# Substitutions in a minibinder against Hypp7078

The target was the Hypp7078 protein from Branchiostoma lanceolatum.

Target sequence: MSSTDFYLNPLPDDFREKLRAKLQKKSVSTETGCRLWTGYIENGGRGYGSLKVPSHVEEGRVTLQVHRLAYFVEVNIRLTPSIHVSHLCGVKACVNVDHLSYEPAVVNSQRNTCFAAGQCFSHGPYRACLLLQ

Starting binder sequence: MSREERIEVLREYLFSVYLEDEDDIADVLEQAGLDDLARQPGDPRIKERLREIAERTVEEDVDRYDPGDEHLSLLRLKDARVERIRRRFLQ

Computed backbone of the complex, before any changes:
Amino acid sequence: MSSTDFYLNPLPDDFREKLRAKLQKKSVSTETGCRLWTGYIENGGRGYGSLKVPSHVEEGRVTLQVHRLAYFVEVNIRLTPSIHVSHLCGVKACVNVDHLSYEPAVVNSQRNTCFAAGQCFSHGPYRACLLLQ
Amino acid sequence: MSREERIEVLREYLFSVYLEDEDDIADVLEQAGLDDLARQPGDPRIKERLREIAERTVEEDVDRYDPGDEHLSLLRLKDARVERIRRRFLQ
Repeated sequence: MSSTDFYLNPLPDDFREKLRAKLQKKSVSTETGCRLWTGYIENGGRGYGSLKVPSHVEEGRVTLQVHRLAYFVEVNIRLTPSIHVSHLCGVKACVNVDHLSYEPAVVNSQRNTCFAAGQCFSHGPYRACLLLQ
Repeated sequence: MSREERIEVLREYLFSVYLEDEDDIADVLEQAGLDDLARQPGDPRIKERLREIAERTVEEDVDRYDPGDEHLSLLRLKDARVERIRRRFLQ
């Protein structure tokens, strides 16, 4: 089951609201504004959060990265597989849409340099890193 | 936070949040390596057994819940439940 087809097809309203509620219930707020996923986290707890959900485009379930899902639920427009949903905060488990940016892979890669340096080197028309750490 | 309040938080987390629907049931069974059972998430005997194990997890782990580090506490509780399902579900 491919996540690509999932994101190419906007969510029906009822399913969108079910997913919004699930994302909210399975995460917790923090003082930095990050909202941290409390479900399955890859790489022994240091990677991205994931969730298996029913597909609205074909029978079966699909495993999705929760930050990309959270962004999709918020905007509900098709997402191109080559465009990333990046964390402005650098916190992989964060699902707060205000900390997420839909952007090209090169911009996403630039952010890794910013987080390592503790300084945002700017990203053209895309938002600055939040540097909450 | 009183011990009673911690119990209620953990119960809400394990019962309402992570066993809310059949997709949640299938997911936790797959994490525990019970893939054949995960294909039948609507079986009330499976749901009942998962609730029994969740009650035990709350009882056994409530004193390890740290409200000052909620995210890590909840992740550890979730992992403890999966481990208990893996060991105990078929007993």

All structures and outcomes here came from computational predictions, not from measurements.

## V17L+E20A

Binder V17, in helix 1, lay against target K25 and K26 and hydrogen-bonded to K26 through its backbone; loop residue E20 formed a salt bridge with target K25. Predicted effect: probable impairment, and a large one. The variant could not be placed reliably, and the starting design remained the current lead. Losing the charge pair may have contributed, but neither substitution was tested alone.

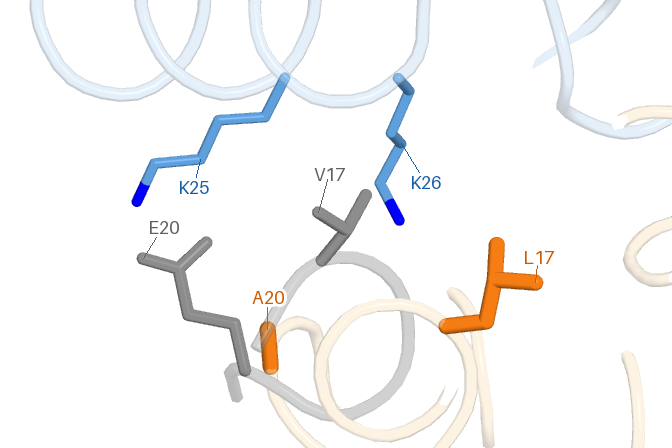
V17L+E20A overlaid on the earlier pose, with old side chains gray, new ones orange, and target K25 and K26 blue. Only one of the repeated predictions is pictured each time, with dashes for its possible hydrogen bonds; the text goes by what most predictions agree on, which may be fewer bonds.

## V17P+D24W

Binder V17 contacted target K25 and K26, while D24, in helix 2, paired with target K22 and K26. The prediction was that this variant might well bind far less tightly than the current lead. No dependable pose emerged. Proline could have distorted helix 1, and tryptophan put neutral bulk where an acid had met the lysines.

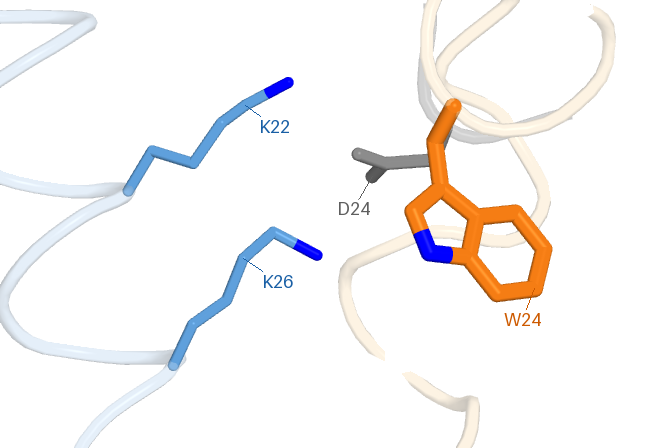
D24W overlaid on the earlier pose, beside target K22 and K26.

## E30I

Binder E30, in helix 2, rested against target K52 and formed a salt bridge with it. Relative to the current lead, E30I weakened the predicted association. The binder's placement became uncertain, plausibly because isoleucine offered no charge to this basic patch.

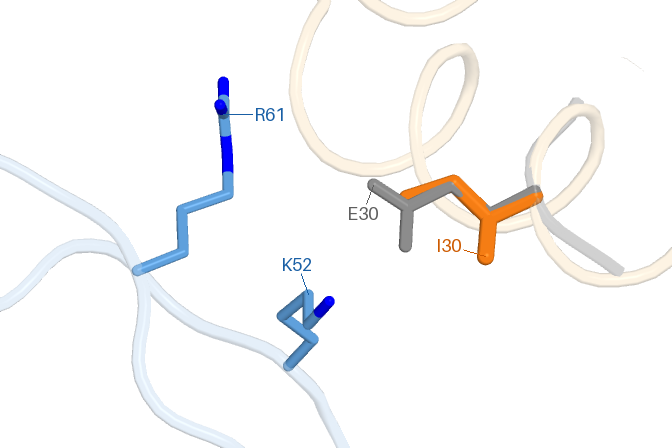
E30I with target K52 and R61.

## Y13N

Binder Y13, in helix 1, packed against target T38 and hydrogen-bonded to its side chain and backbone. Binding was modelled for Y13N, which hurt it. No clear binding mode remained. Although asparagine can form hydrogen bonds, it was probably too small to replace the ring's packing.

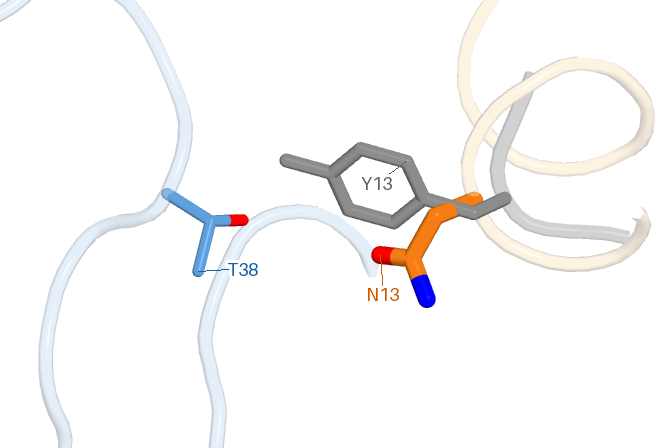
Y13N beside target T38.

## D24Q+K78S

Binder D24 formed salt bridges with target K22 and K26, and K78, in helix 5, touched target G39. The change seemed to hurt predicted binding badly, leaving the complex poorly defined. Glutamine removed a charge and serine shortened a contacting side chain; either could have been responsible.

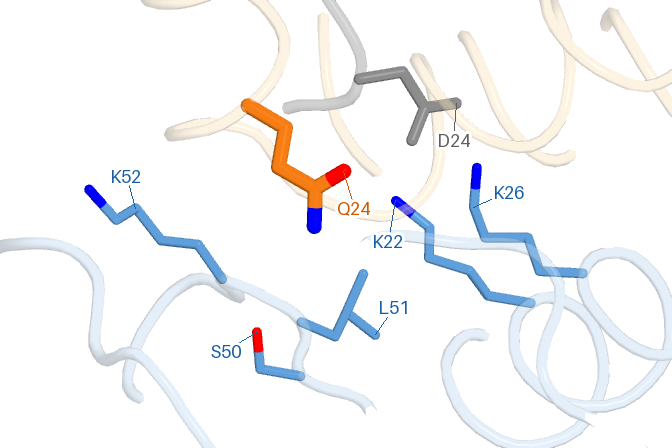
D24Q overlaid on the earlier pose, near target K22, K26 and K52.

## Y13F

Binder Y13 met target T38 through both packing and hydrogen bonds. Predicted effect of Y13F: probable improvement, by a wide margin. F13 kept the packing without the hydrogen bonds. Elsewhere, binder D27 gained a salt bridge to target R61, while binder E30 stopped packing against target K52 but kept its charge pairing.

Together with Y13N, this suggested that the ring was the useful part. A hydroxyl can cost more to strip of water than its hydrogen bonds repay. Y13F was carried forward.

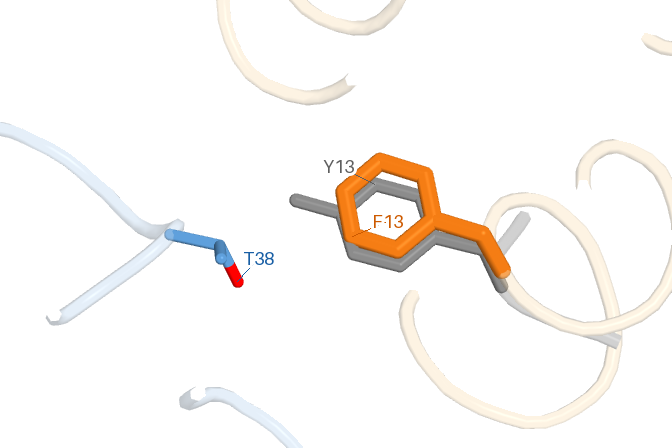
Y13F beside target T38.

## E70I

Binder E70, in helix 5, only grazed target V28. Taken alone, E70I was expected to bind much less tightly than the current lead. It gave no reliable pose, a result that so marginal a contact did not explain.

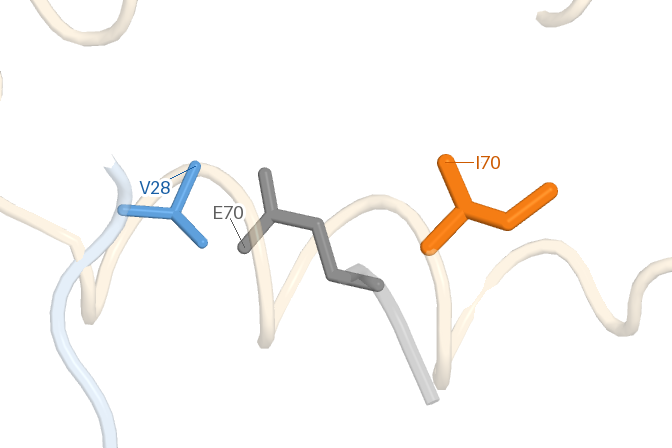
E70I overlaid on the earlier pose, beside target V28.

## D27N+E30D

In binder helix 2, D27 paired with target R61 and E30 with target K52. Relative to the current lead, D27N+E30D strengthened the computed association. N27 hydrogen-bonded to target R61 and the backbone of K52, and the shorter D30 preserved the K52 salt bridge. Binder Y18 lost its hydrogen bond to the target T38 backbone.

An amide can donate hydrogen bonds that a carboxylate cannot, which may have suited this target strand, though the substitutions were not separated. Both were carried forward.

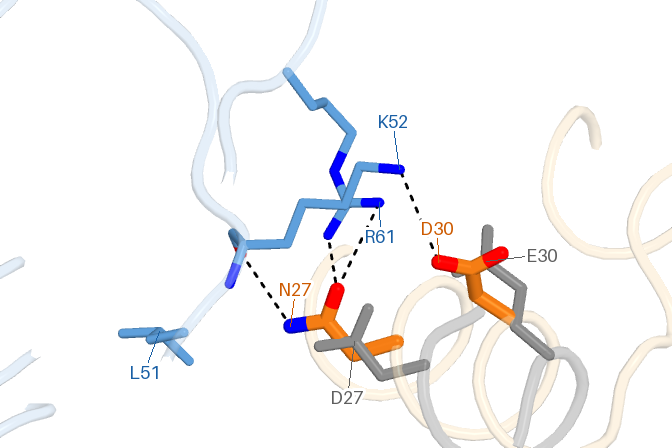
D27N+E30D with target L51, K52 and R61.

## Y18N+L75I

Binder Y18, in helix 1, lay against target K26, T38 and G39, hydrogen-bonding to T38 and the G39 backbone. Binder L75, in helix 5, contacted target T38 and I41. Binding was modelled for the pair, which hurt it severely. The variant found no convincing placement. Removing the ring or moving the aliphatic branch point could have spoiled the fit around the target loop.

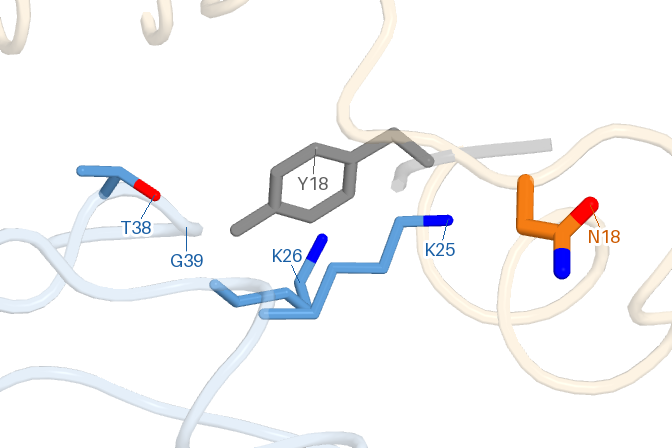
Y18N with target K25, K26, T38 and G39.

## D23R+Q31R

In binder helix 2, D23 touched target P54 and paired with R61, while Q31 brushed target Y40. The change seemed to do considerable harm to predicted binding. New contacts could not be assigned. Repulsion between the added arginines and an already basic target surface was a plausible cause.

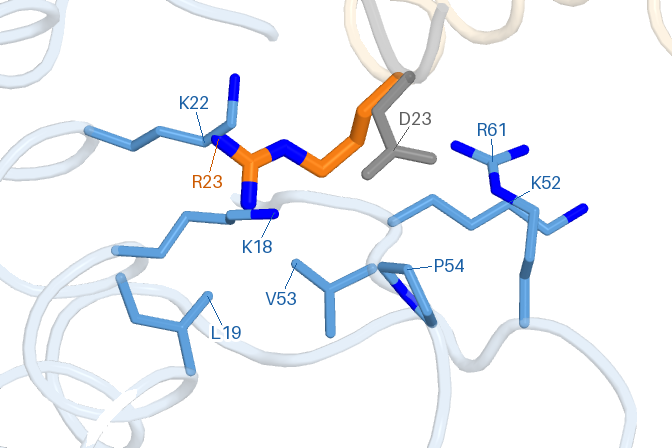
D23R overlaid on the earlier pose, near target K18, K22, P54 and R61.

## D24W+N27W

Binder D24 paired with target K22 and K26, and binder N27 hydrogen-bonded to target R61 and the K52 backbone. Predicted effect: probable impairment, and a severe one. The pose was unresolved. Tryptophans on neighbouring helical turns may have crowded the interface while removing its polar partners.

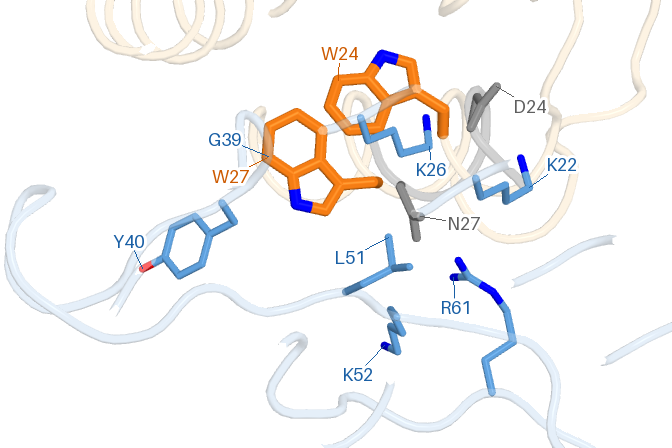
D24W+N27W overlaid on the earlier pose, near target K22, K26, K52 and R61.

## A26V+Q31K

Binder A26 and Q31, both in helix 2, made glancing contact with target R61 and Y40, respectively. By prediction, the variant might well bind far less tightly than the current lead. V26 packed against target R61 and K31 against target Y40, but binder E70 and K78 lost their packing with target V28 and T38, respectively. Closer contact in helix 2 may have displaced helix 5, or the added positive charge may have been unfavorable.

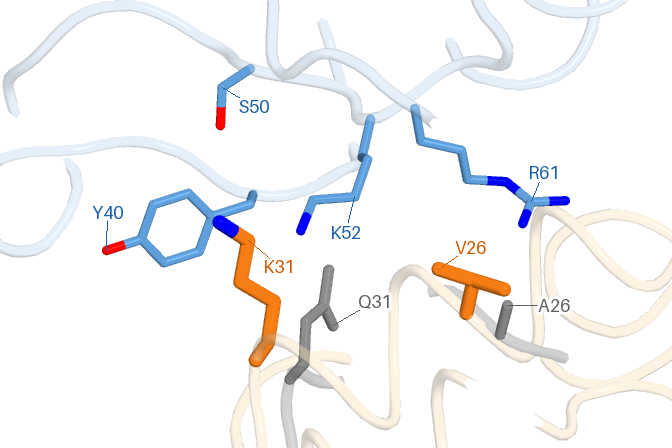
A26V+Q31K with target Y40, S50, K52 and R61.

## Y18N+K78Y

Binder Y18 and K78 both lay against target T38 and G39, with Y18 also supplying hydrogen bonds there and touching target K26. Relative to the current lead, the pair greatly weakened the modelled association. No trustworthy pose was found. Y18N was a suspect, having now appeared in two poor variants, but it was never isolated.

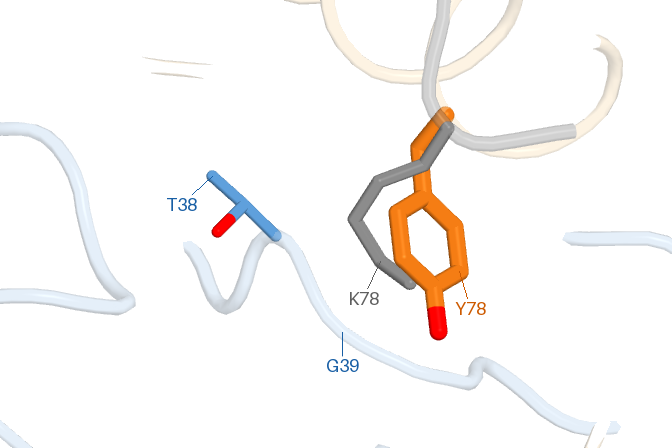
K78Y overlaid on the earlier pose, beside target T38 and G39.

## D21Y+N27Q

Binder loop residue D21 formed a salt bridge with target K22, and binder N27 hydrogen-bonded to target R61 and the K52 backbone. Binding was computed for the pair, which hurt it substantially. The docking was ambiguous. Tyrosine removed an acid, and glutamine's extra methylene may have pushed the amide out of position.

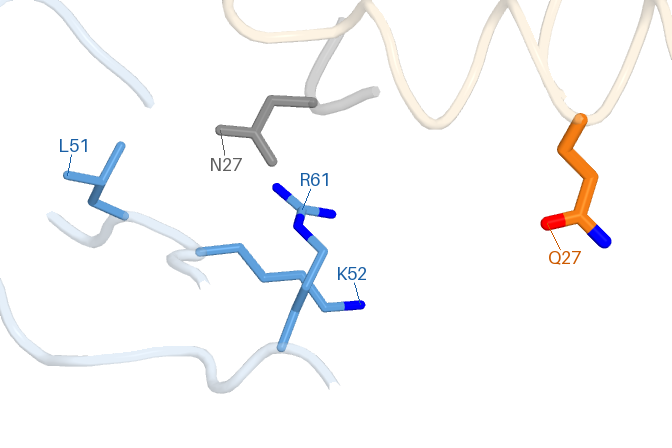
N27Q overlaid on the earlier pose, with target L51, K52 and R61.

## D23M+Q31E

Binder D23 contacted target P54 and paired with R61; binder Q31 scarcely reached target Y40. The change seemed to help predicted binding. M23 settled against target K18, K22 and P54, and E31 against target Y40. Binder S16 gained a backbone hydrogen bond to target K25, binder Y18 regained its bond to the target T38 backbone, and binder E20 gained a salt bridge to target K22. Binder D30 lost its bridge to target K52.

Methionine plausibly suited the nonpolar surface formed by proline and the lysine stems, while E31 preserved the binder's net charge. Neither could be credited alone, and both were carried forward.

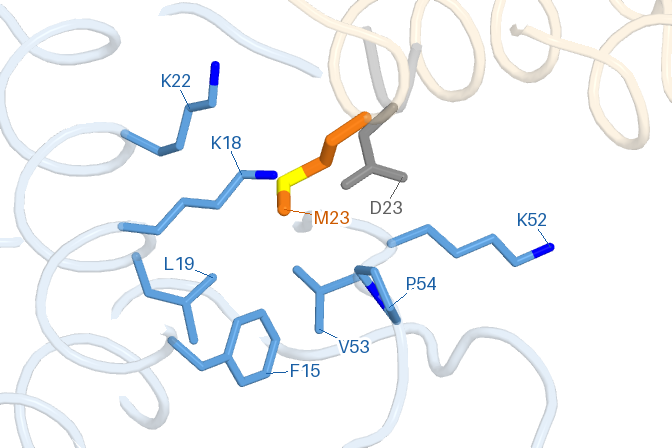
D23M among target F15, K18, L19, K22 and P54.

## Y18E+E52R

Binder Y18 packed against target K26 and G39 and hydrogen-bonded to T38 and G39. Binder E52, in helix 4, had no persistent target contact. Predicted effect: probable wash. E18 formed a salt bridge with target K26, while R52 likewise found no steady partner. The new charge pair may have offset the lost tyrosine contacts. Neither substitution was kept.

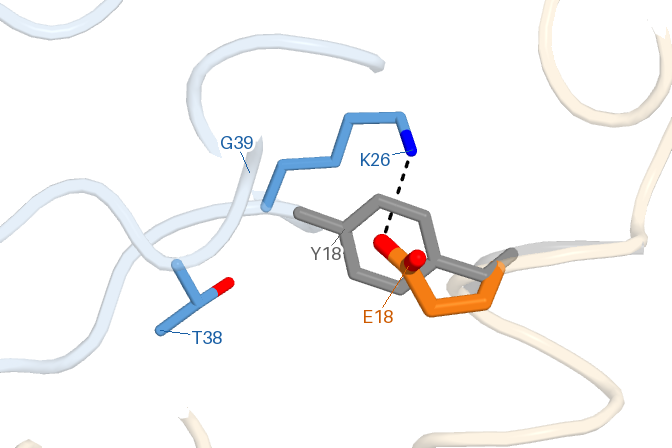
Y18E with target K26, T38 and G39.

## D24Q

Binder D24 still formed salt bridges with target K22 and K26. Taken alone, D24Q was predicted to bind far less tightly than the current lead. The binder could no longer be positioned with confidence. This isolated the substitution from its earlier pairing with K78S and suggested that a longer, neutral amide could not replace the acid between these lysines.

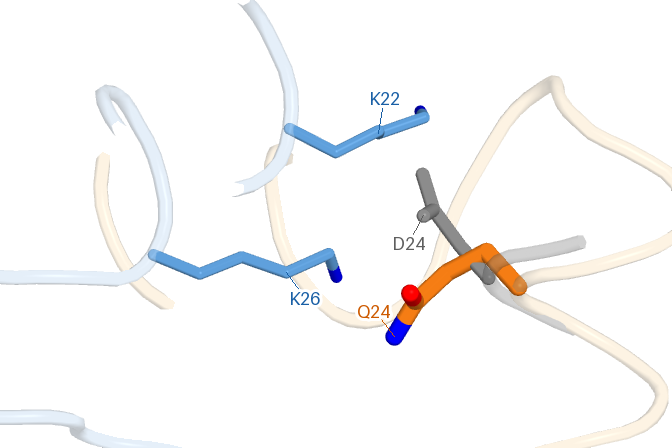
D24Q overlaid on the earlier pose, beside target K22 and K26.

## Y18F

Binder Y18 rested against target K26 and G39, hydrogen-bonding to the T38 side chain and the backbones of T38 and G39. Relative to the current lead, Y18F weakened the predicted association. F18 retained the packing but none of those hydrogen bonds, and binder D30 recovered its salt bridge to target K52. Unlike the hydroxyl at binder position 13, this one appeared to repay the cost of leaving water.

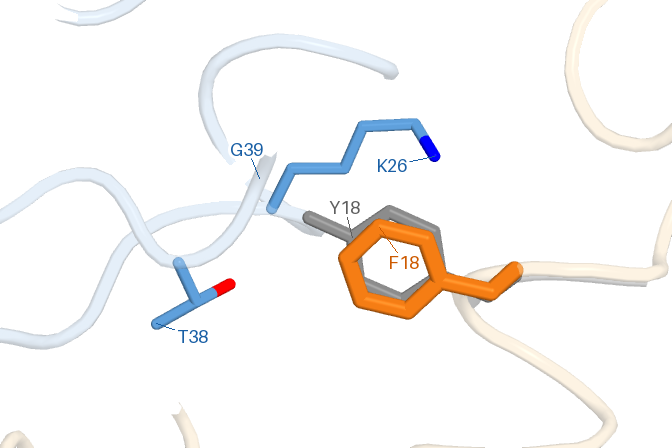
Y18F with target K26, T38 and G39.

## S16M+L74I

Binder S16, in helix 1, hydrogen-bonded through its backbone to target K25, and L74, in helix 5, lightly touched target V28 and T38. Binding was modelled for the pair, which hurt it greatly. M16 had no lasting target contact, while I74 packed against target T38. Binder Y18 lost its packing and hydrogen bond with target G39, and binder M23 lost contact with target K18, although binder D30 again paired with target K52. These scattered changes suggested a shifted fit, which either substitution could have caused.

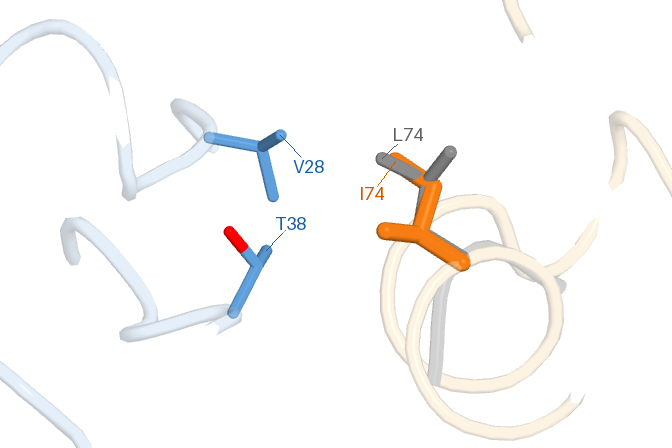
L74I with target V28 and T38.

## The final design

The best design carried Y13F+D23M+D27N+E30D+Q31E. It ranked far above the start, with a confidently predicted interface.

Final binder sequence: MSREERIEVLREFLFSVYLEDEMDIANVLDEAGLDDLARQPGDPRIKERLREIAERTVEEDVDRYDPGDEHLSLLRLKDARVERIRRRFLQ

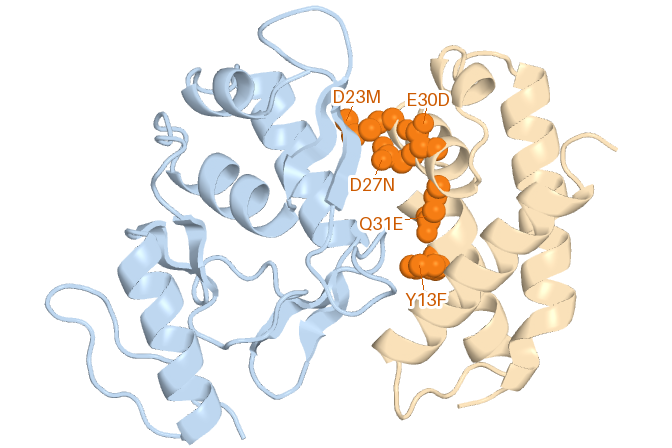
The final complex, with the target pale blue, the binder pale orange, and side chains that differ from the start as orange spheres.

## What the predictions favored

The predictions favored acids facing the target's basic helix. Binder E20, D21 and D24 collectively paired with target K18, K22, K25 and K26, and the evidence was clearest for aspartate at position 24. Along binder helix 2, the preferred combination was methionine at 23 against target P54 and the lysine stems, asparagine at 27 on the target K52 backbone, an acid at 30, finally paired with target R61, and glutamate at 31 against target Y40. These substitutions arrived in pairs, so their individual contributions remained uncertain.

Around target T38 and G39, the predictions favored phenylalanine at binder position 13 but tyrosine over phenylalanine at 18, where glutamate was also tolerated alongside E52R. Binder E70, H71, L75 and K78 completed the interface from helix 5, although H71 was never varied.

The predictions argued against neutralizing binder D24 or placing isoleucine at 30 or 70. Less directly, paired variants argued against adding positive charge or tryptophan to the contact face of helix 2, putting proline in helix 1, or altering the target-facing side chains of helix 5.